# Reshaping a minibinder against a Chloroflexota response regulatory protein

The starting design was a 70-residue, three-helix minibinder that sat against a response regulatory domain-containing protein from Chloroflexota, mainly through its first and third helices. Binding was never measured: all structures and outcomes here were computed predictions.

Target: MTEKPIALIIEDDSDQAEIFTQALRQAGYETHTSYDGKDGLKCIRELRPHIVILDLHLPFLQGDEILKIVRQDPEIKDTKIILATANPQWAEPLREESDLVLIKPVAFGQLQILATRLLSDKSLR

Starting binder: SPLTPREIVELAFEKFLLGDDLEEMKYYFDRYIKIVEELLKNASPEDKVYLEFSKKNMELFFEKIKAENQ

The binder's F13, L17 and F61 covered a hydrophobic patch formed by target L100, I113, L114 and L118. Binder F53 rested among target P88, A91, R95, V101 and I103. Polar side chains reached the target's backbone, with binder R6 hydrogen-bonding to I103 and P105, and binder N57 to V101.

Each step mutated the best binder so far, called the baseline, and was compared with it.

## 1. E14I, D21T, N57V, N69Y

Introducing these mutations greatly decreased predicted affinity, and no reliable pose emerged. Valine could not reproduce the hydrogen bond from binder N57 to the target's V101 backbone. That may have mattered, although binder N69 had also held a backbone bond, to target D121.

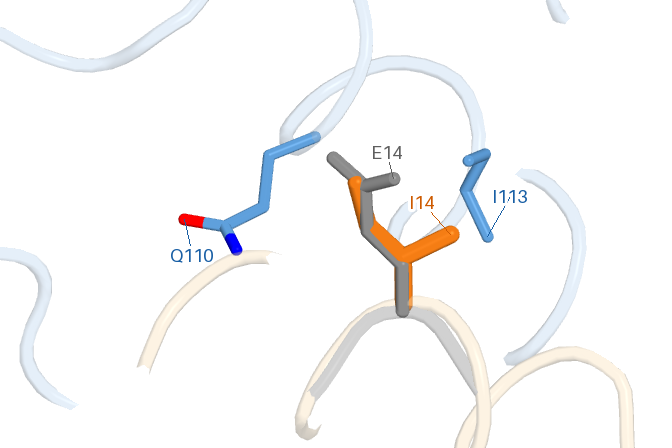
E14I laid onto the earlier pose, with the old side chain gray, the new one orange, and target Q110 and I113 blue. Here and below, any dashes link polar atoms that lie close in one sampled model; the text follows the consensus of the predictions, so the two can differ.

## 2. F53L, K56Q, L60V, E68D

The verdict on this set was sharply reduced predicted binding, with the binder's placement uncertain. Binder F53 and L60 had both leaned on target R95, and smaller side chains probably covered that region less well. Binder K56 and E68, both salt-bridge partners, changed too.

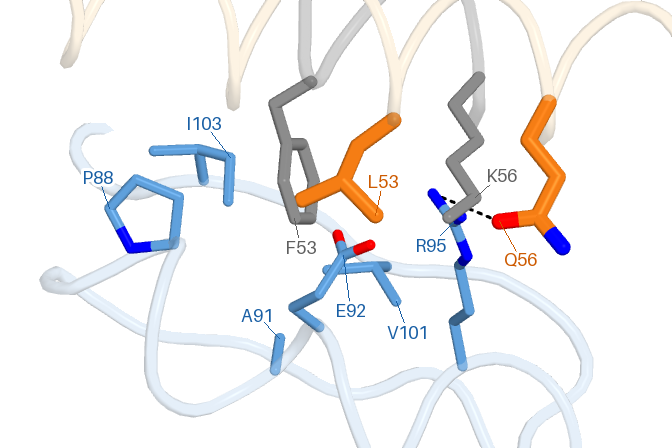
F53L and K56Q with target P88, E92, R95 and I103.

## 3. F61Y, E68D

Against the baseline, this pair was predicted to be weaker. Binder Y61 kept target L100 and L114 but lost L118, while the shorter D68 lost the salt bridge to target K80. The tyrosine hydroxyl may have been poorly suited to a patch of leucines.

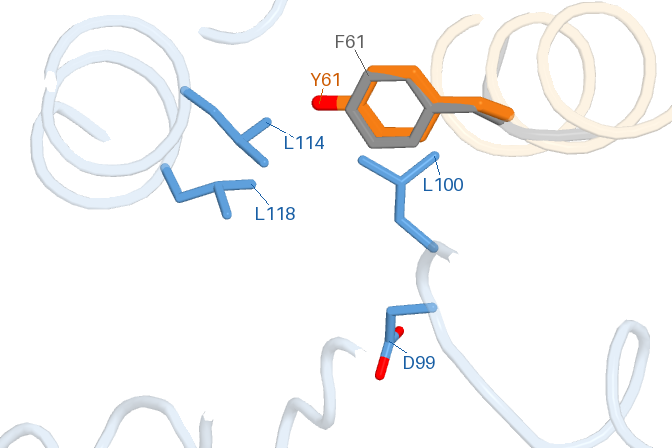
F61Y with target L100, L114 and L118.

## 4. E10W, E14V

The computed consequence of these mutations was greatly weakened binding, without a dependable pose. Binder E10 had only grazed target Q110, while binder E14 lay against I113. Tryptophan's bulk or valine's low helix preference could have been responsible.

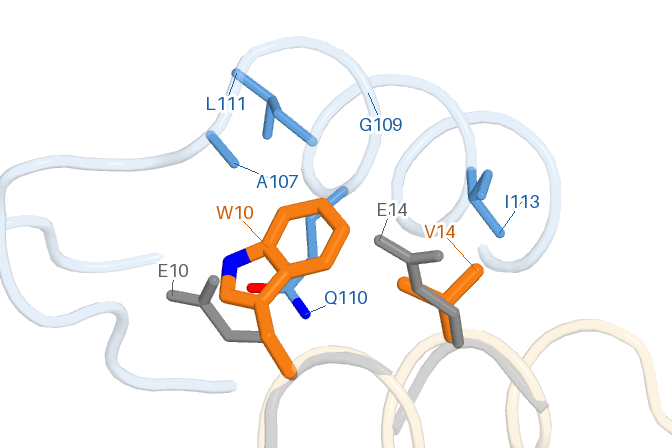
E10W and E14V laid onto the earlier pose, beside target Q110 and I113.

## 5. E10I, L18Y, D20Y

After these mutations, the binder showed a loss in predicted affinity. Contacts at the mutated sites hardly changed, with binder Y18 still against target I113. Elsewhere, binder R6 lost its bonds to the target's I103 and P105 backbone, a shift that the local contacts did not explain.

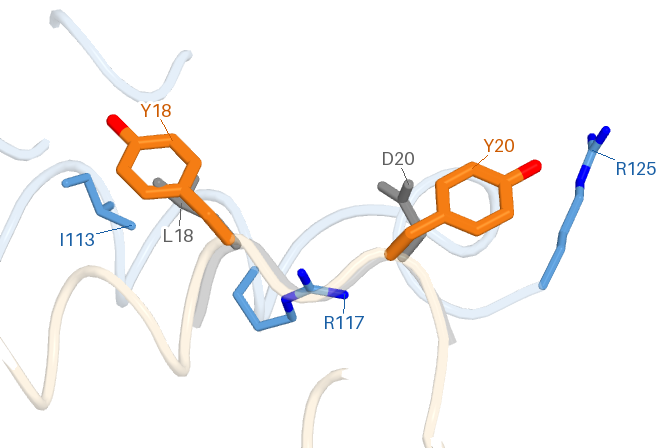
L18Y and D20Y with target I113, R117 and R125.

## 6. L17I, L22F

Introducing this pair cut predicted affinity severely and left the complex poorly defined. Binder L17 had nestled among target I113, L114 and R117. Isoleucine branches closer to the backbone and may have fitted badly, though enlarging binder L22 beside target L124 was another possible cause.

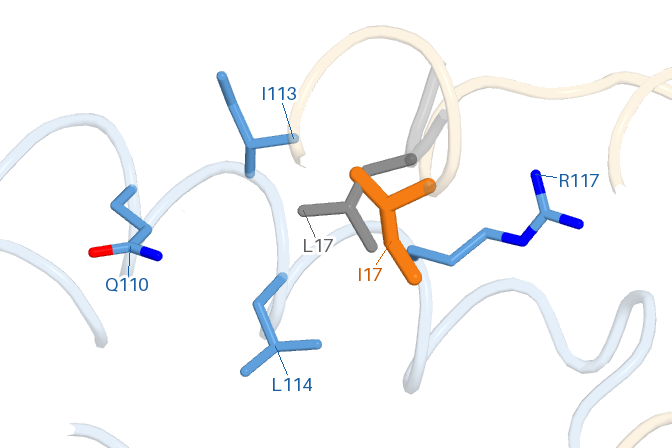
L17I with target I113, L114 and R117.

## 7. F13Y, F61A

The verdict on these mutations was much poorer modelled binding, with no trustworthy pose. Both phenylalanines had touched target L100. Adding a hydroxyl to one ring and removing the other probably disrupted their shared hydrophobic surface.

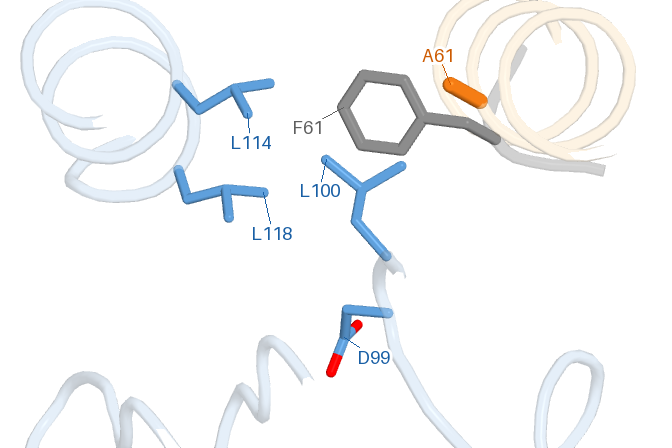
F61A with target L100, L114 and L118.

## 8. R6K, F53L, L60F

Compared with the baseline, this variant was predicted to be far weaker and could not be placed reliably. F53L again removed a broadly contacting ring, but lysine also offers fewer hydrogen-bonding arrangements than arginine, and L60F added bulk near target R95. No single cause was isolated.

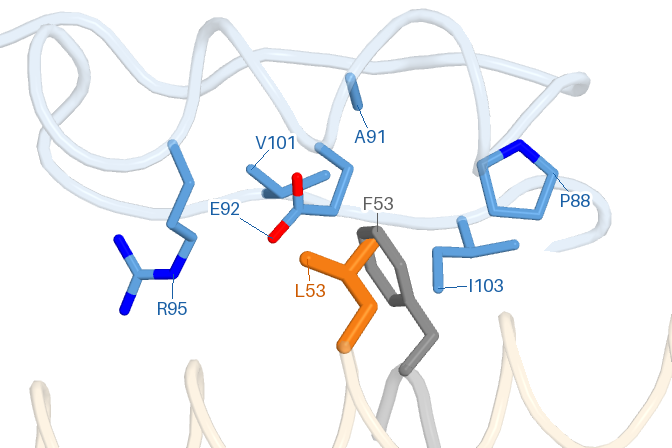
F53L with target P88, A91, R95, V101 and I103.

## 9. P2K, D20K, P45E, K64R

The predicted consequence of this set was preserved binding, and the baseline stayed. Binder positions 2, 20 and 45 had no lasting target contact before or after. Binder R64 exchanged packing against target D99 for a bond to the S98 backbone, suggesting some freedom at this edge.

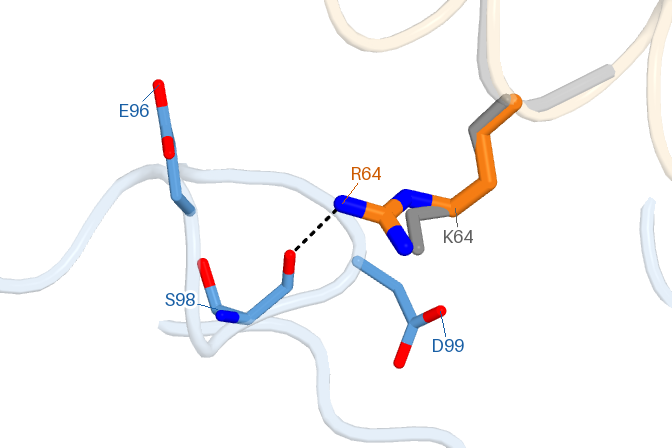
K64R with target E96, S98 and D99.

## 10. E10D, L22P, F53Y

After these mutations, predicted affinity fell steeply and no convincing pose remained. F53Y added a hydroxyl to a ring with largely nonpolar target neighbours, while proline could have distorted the binder's second helix. Either might have contributed.

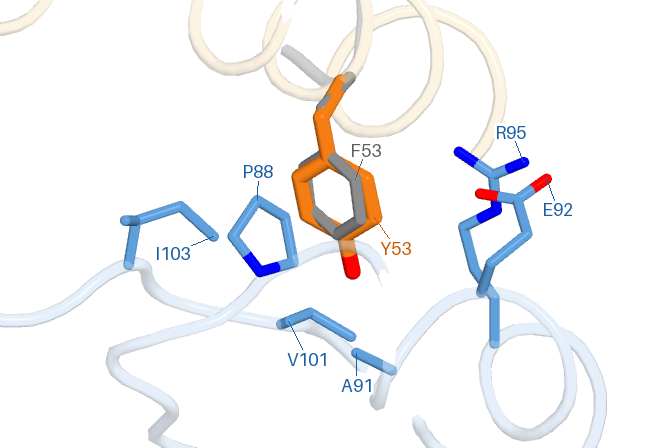
F53Y with target P88, A91, R95, V101 and I103.

## 11. E10Q, N42T, N57E

Introducing these mutations increased predicted affinity, and all three entered the baseline. Binder E57 kept the bond to the target's V101 backbone, while adding a salt bridge to R95 and packing against L100. Binder Q10 bonded to the target's P105 backbone as binder R6 let go of I103 and P105. Binder T42 made no steady contact, so the new polar pairings were the likelier source of the gain.

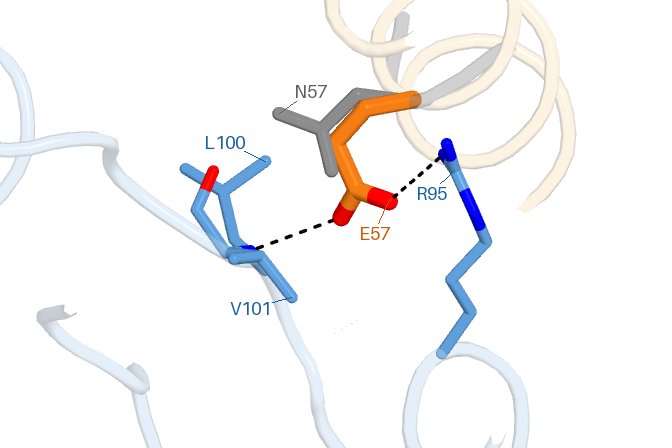
N57E with target R95, L100 and V101.

## 12. L18M, Y50F, F61L

The verdict on this trio was greatly reduced predicted binding, with an unresolved pose. Binder L18 had touched target I113, and binder Y50 target I103. Those changes may have counted, as may losing the binder's F61 ring over target L100 and L114. Keeping side chains hydrophobic was apparently not enough.

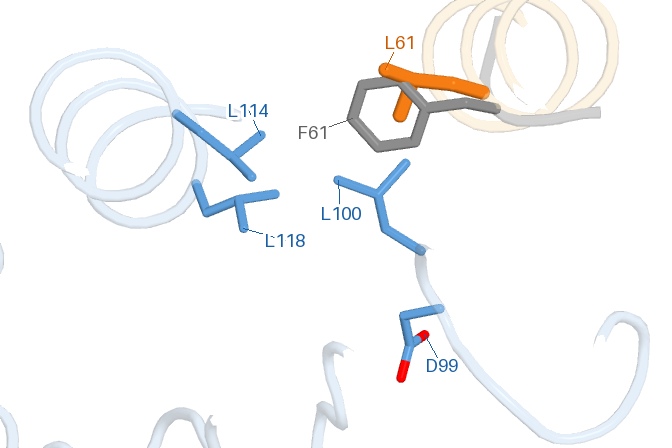
F61L with target L100, L114 and L118.

## 13. R6Q, L11A

Against the baseline, this pair was predicted to be about equivalent and was not kept. Binder R6 had by then bonded to the target's K104 backbone, whereas glutamine reached I103 and P105. A positive charge therefore seemed unnecessary here. Binder position 11 stayed out of steady contact.

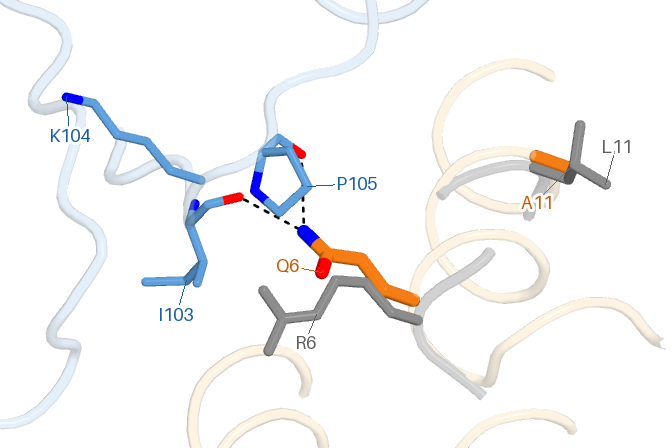
R6Q and L11A with target I103, K104 and P105.

## 14. L18N, F53L, F61L

The computed consequence of these mutations was much weaker binding, with no settled placement. The binder lost aromatic rings from both hydrophobic regions and gained a polar side chain where leucine had met target I113. Reduced nonpolar coverage was a plausible explanation.

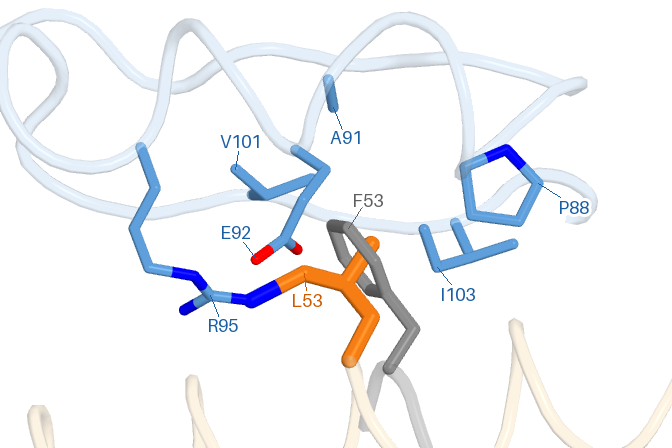
F53L with target P88, A91, R95, V101 and I103.

## 15. Q10I, F13L, D21E, L22E

After this set, the binder showed a large loss in predicted affinity. Binder I10 touched target A107 but could not hydrogen-bond to P105, and binder L13 no longer reached target L100. Binder E14 also lost its packing against target Q110 and I113, suggesting a more loosely seated first helix.

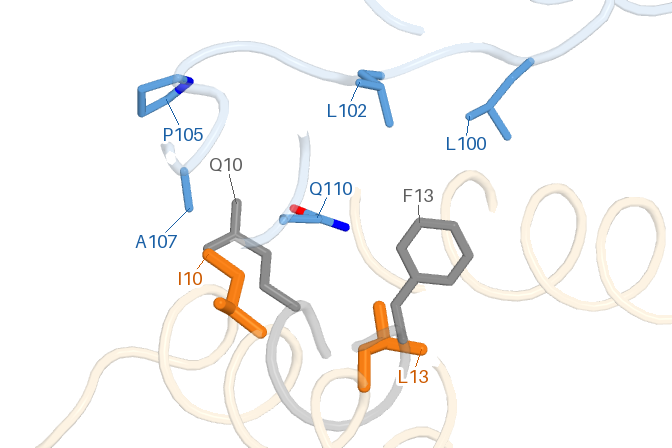
Q10I and F13L with target L100, P105, A107 and Q110.

## 16. D20E, E23Q, K56Q, F61Y

Introducing these mutations markedly decreased predicted affinity. Binder Q56 traded the salt bridge with target E92 for a hydrogen bond to R95, and binder Y61 lost target L114. Binder positions 20 and 23 had no steady contact. As in step 3, tyrosine covered less of the leucine patch, which made it a suspect in this large drop.

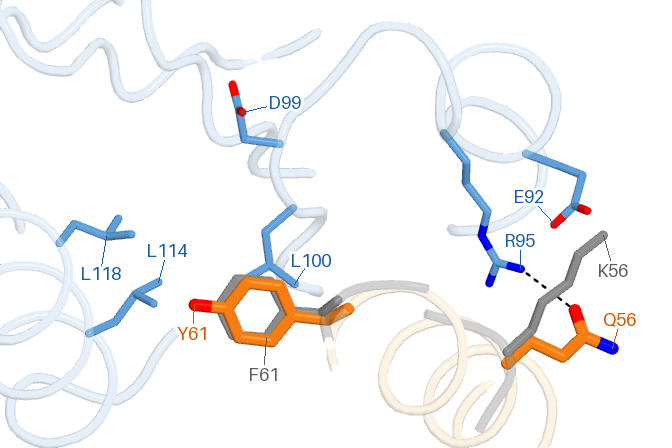
F61Y and K56Q with target E92, R95, L100 and L114.

## 17. R6Q, L11A, E14I, K56P

The verdict on these mutations was improved predicted binding, and all four were carried forward. Binder I14 offered a nonpolar surface to target Q110 and I113. Binder P56 gave up the salt bridge to target E92 but still touched R95, now without a like charge, and binder V49 gained contact with target P88.

R6Q and L11A had been neutral together in step 13, pointing toward E14I, K56P or both. E14I had also appeared in step 1, so a poor set need not rule out each of its members.

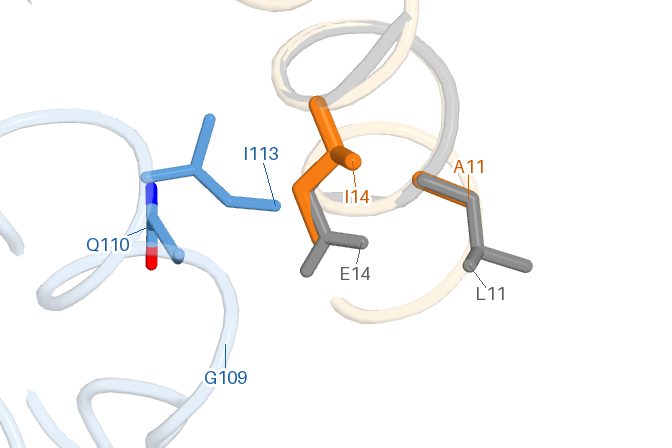
E14I and L11A with target G109, Q110 and I113.

## 18. Q10S, I14P, L17M, D21L

Relative to the baseline, this variant was predicted to be far weaker and lacked a credible pose. Although tolerated at binder position 56, proline at 14 may have bent the first helix between key contacts. Serine at 10 was also perhaps too short to reach the target's P105 backbone.

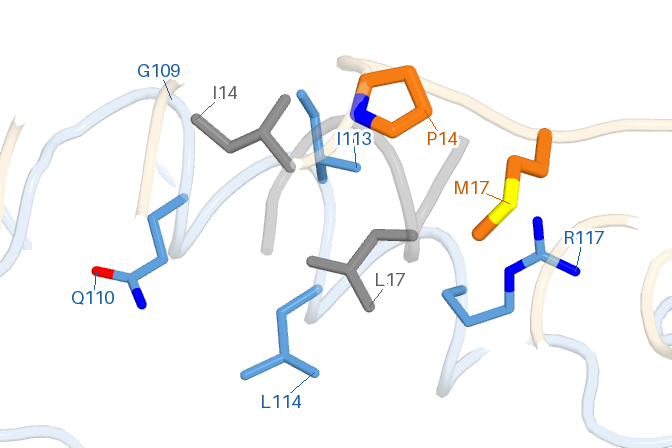
L17M and I14P laid onto the earlier pose, beside target Q110, I113, L114 and R117.

## 19. S54V, E68A

The predicted consequence of this pair was strengthened binding, and both were kept. Binder E68 had sat near the similarly charged target D121, whereas alanine merely brushed target K122. Relief of repulsion may have helped. Binder position 54 made no steady target contact either way, so contacts could not explain any contribution from it.

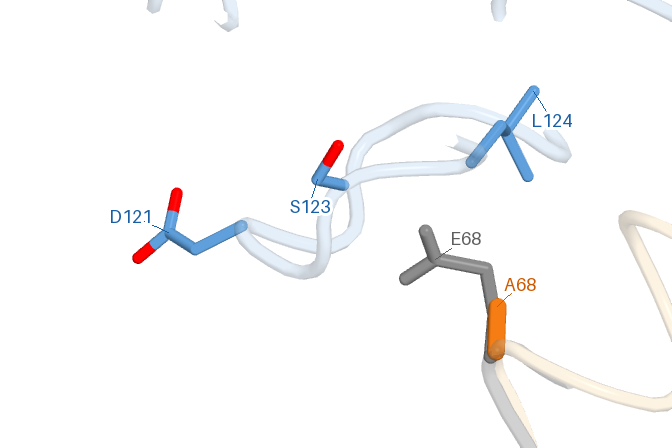
E68A with target D121, S123 and L124.

## The final design

Step 19 gave the best design, predicted to bind far better than the start and with a confidently modelled interface. It carried R6Q, E10Q, L11A, E14I, N42T, S54V, K56P, N57E and E68A.

Final binder: SPLTPQEIVQAAFIKFLLGDDLEEMKYYFDRYIKIVEELLKTASPEDKVYLEFVKPEMELFFEKIKAANQ

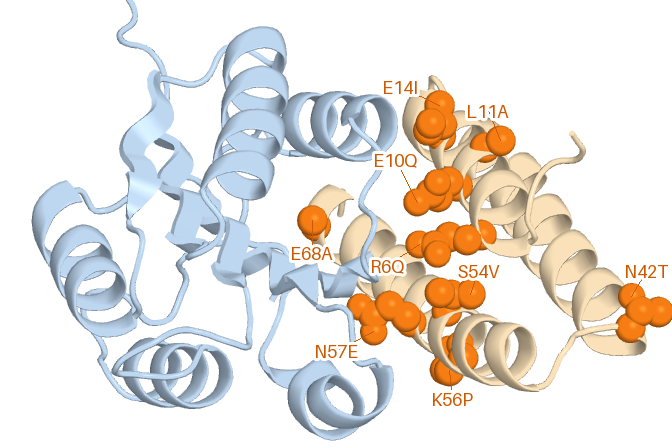
The final complex, with the target pale blue, the binder pale orange and side chains that differ from the start as orange spheres.

## What this target wants from a binder

The predictions favored phenylalanine at binder positions 13 and 61, leucine at 17 and 18, and isoleucine at 14, together covering target L100, I113 and L114. They also favored keeping binder F53 between the target's P88–R95 helix and its V101–I103 strand.

Around this core, they favored hydrogen-bonding side chains such as glutamine at binder positions 6 and 10, facing the target's I103–P105 backbone. Glutamate suited binder position 57, opposite target R95 and V101, and the best design had uncharged residues at 56 and 68.

The predictions argued against shrinking the core phenylalanines, turning them into tyrosines or placing acid beside target D121. Because every step combined mutations, these single-position preferences remain inferences.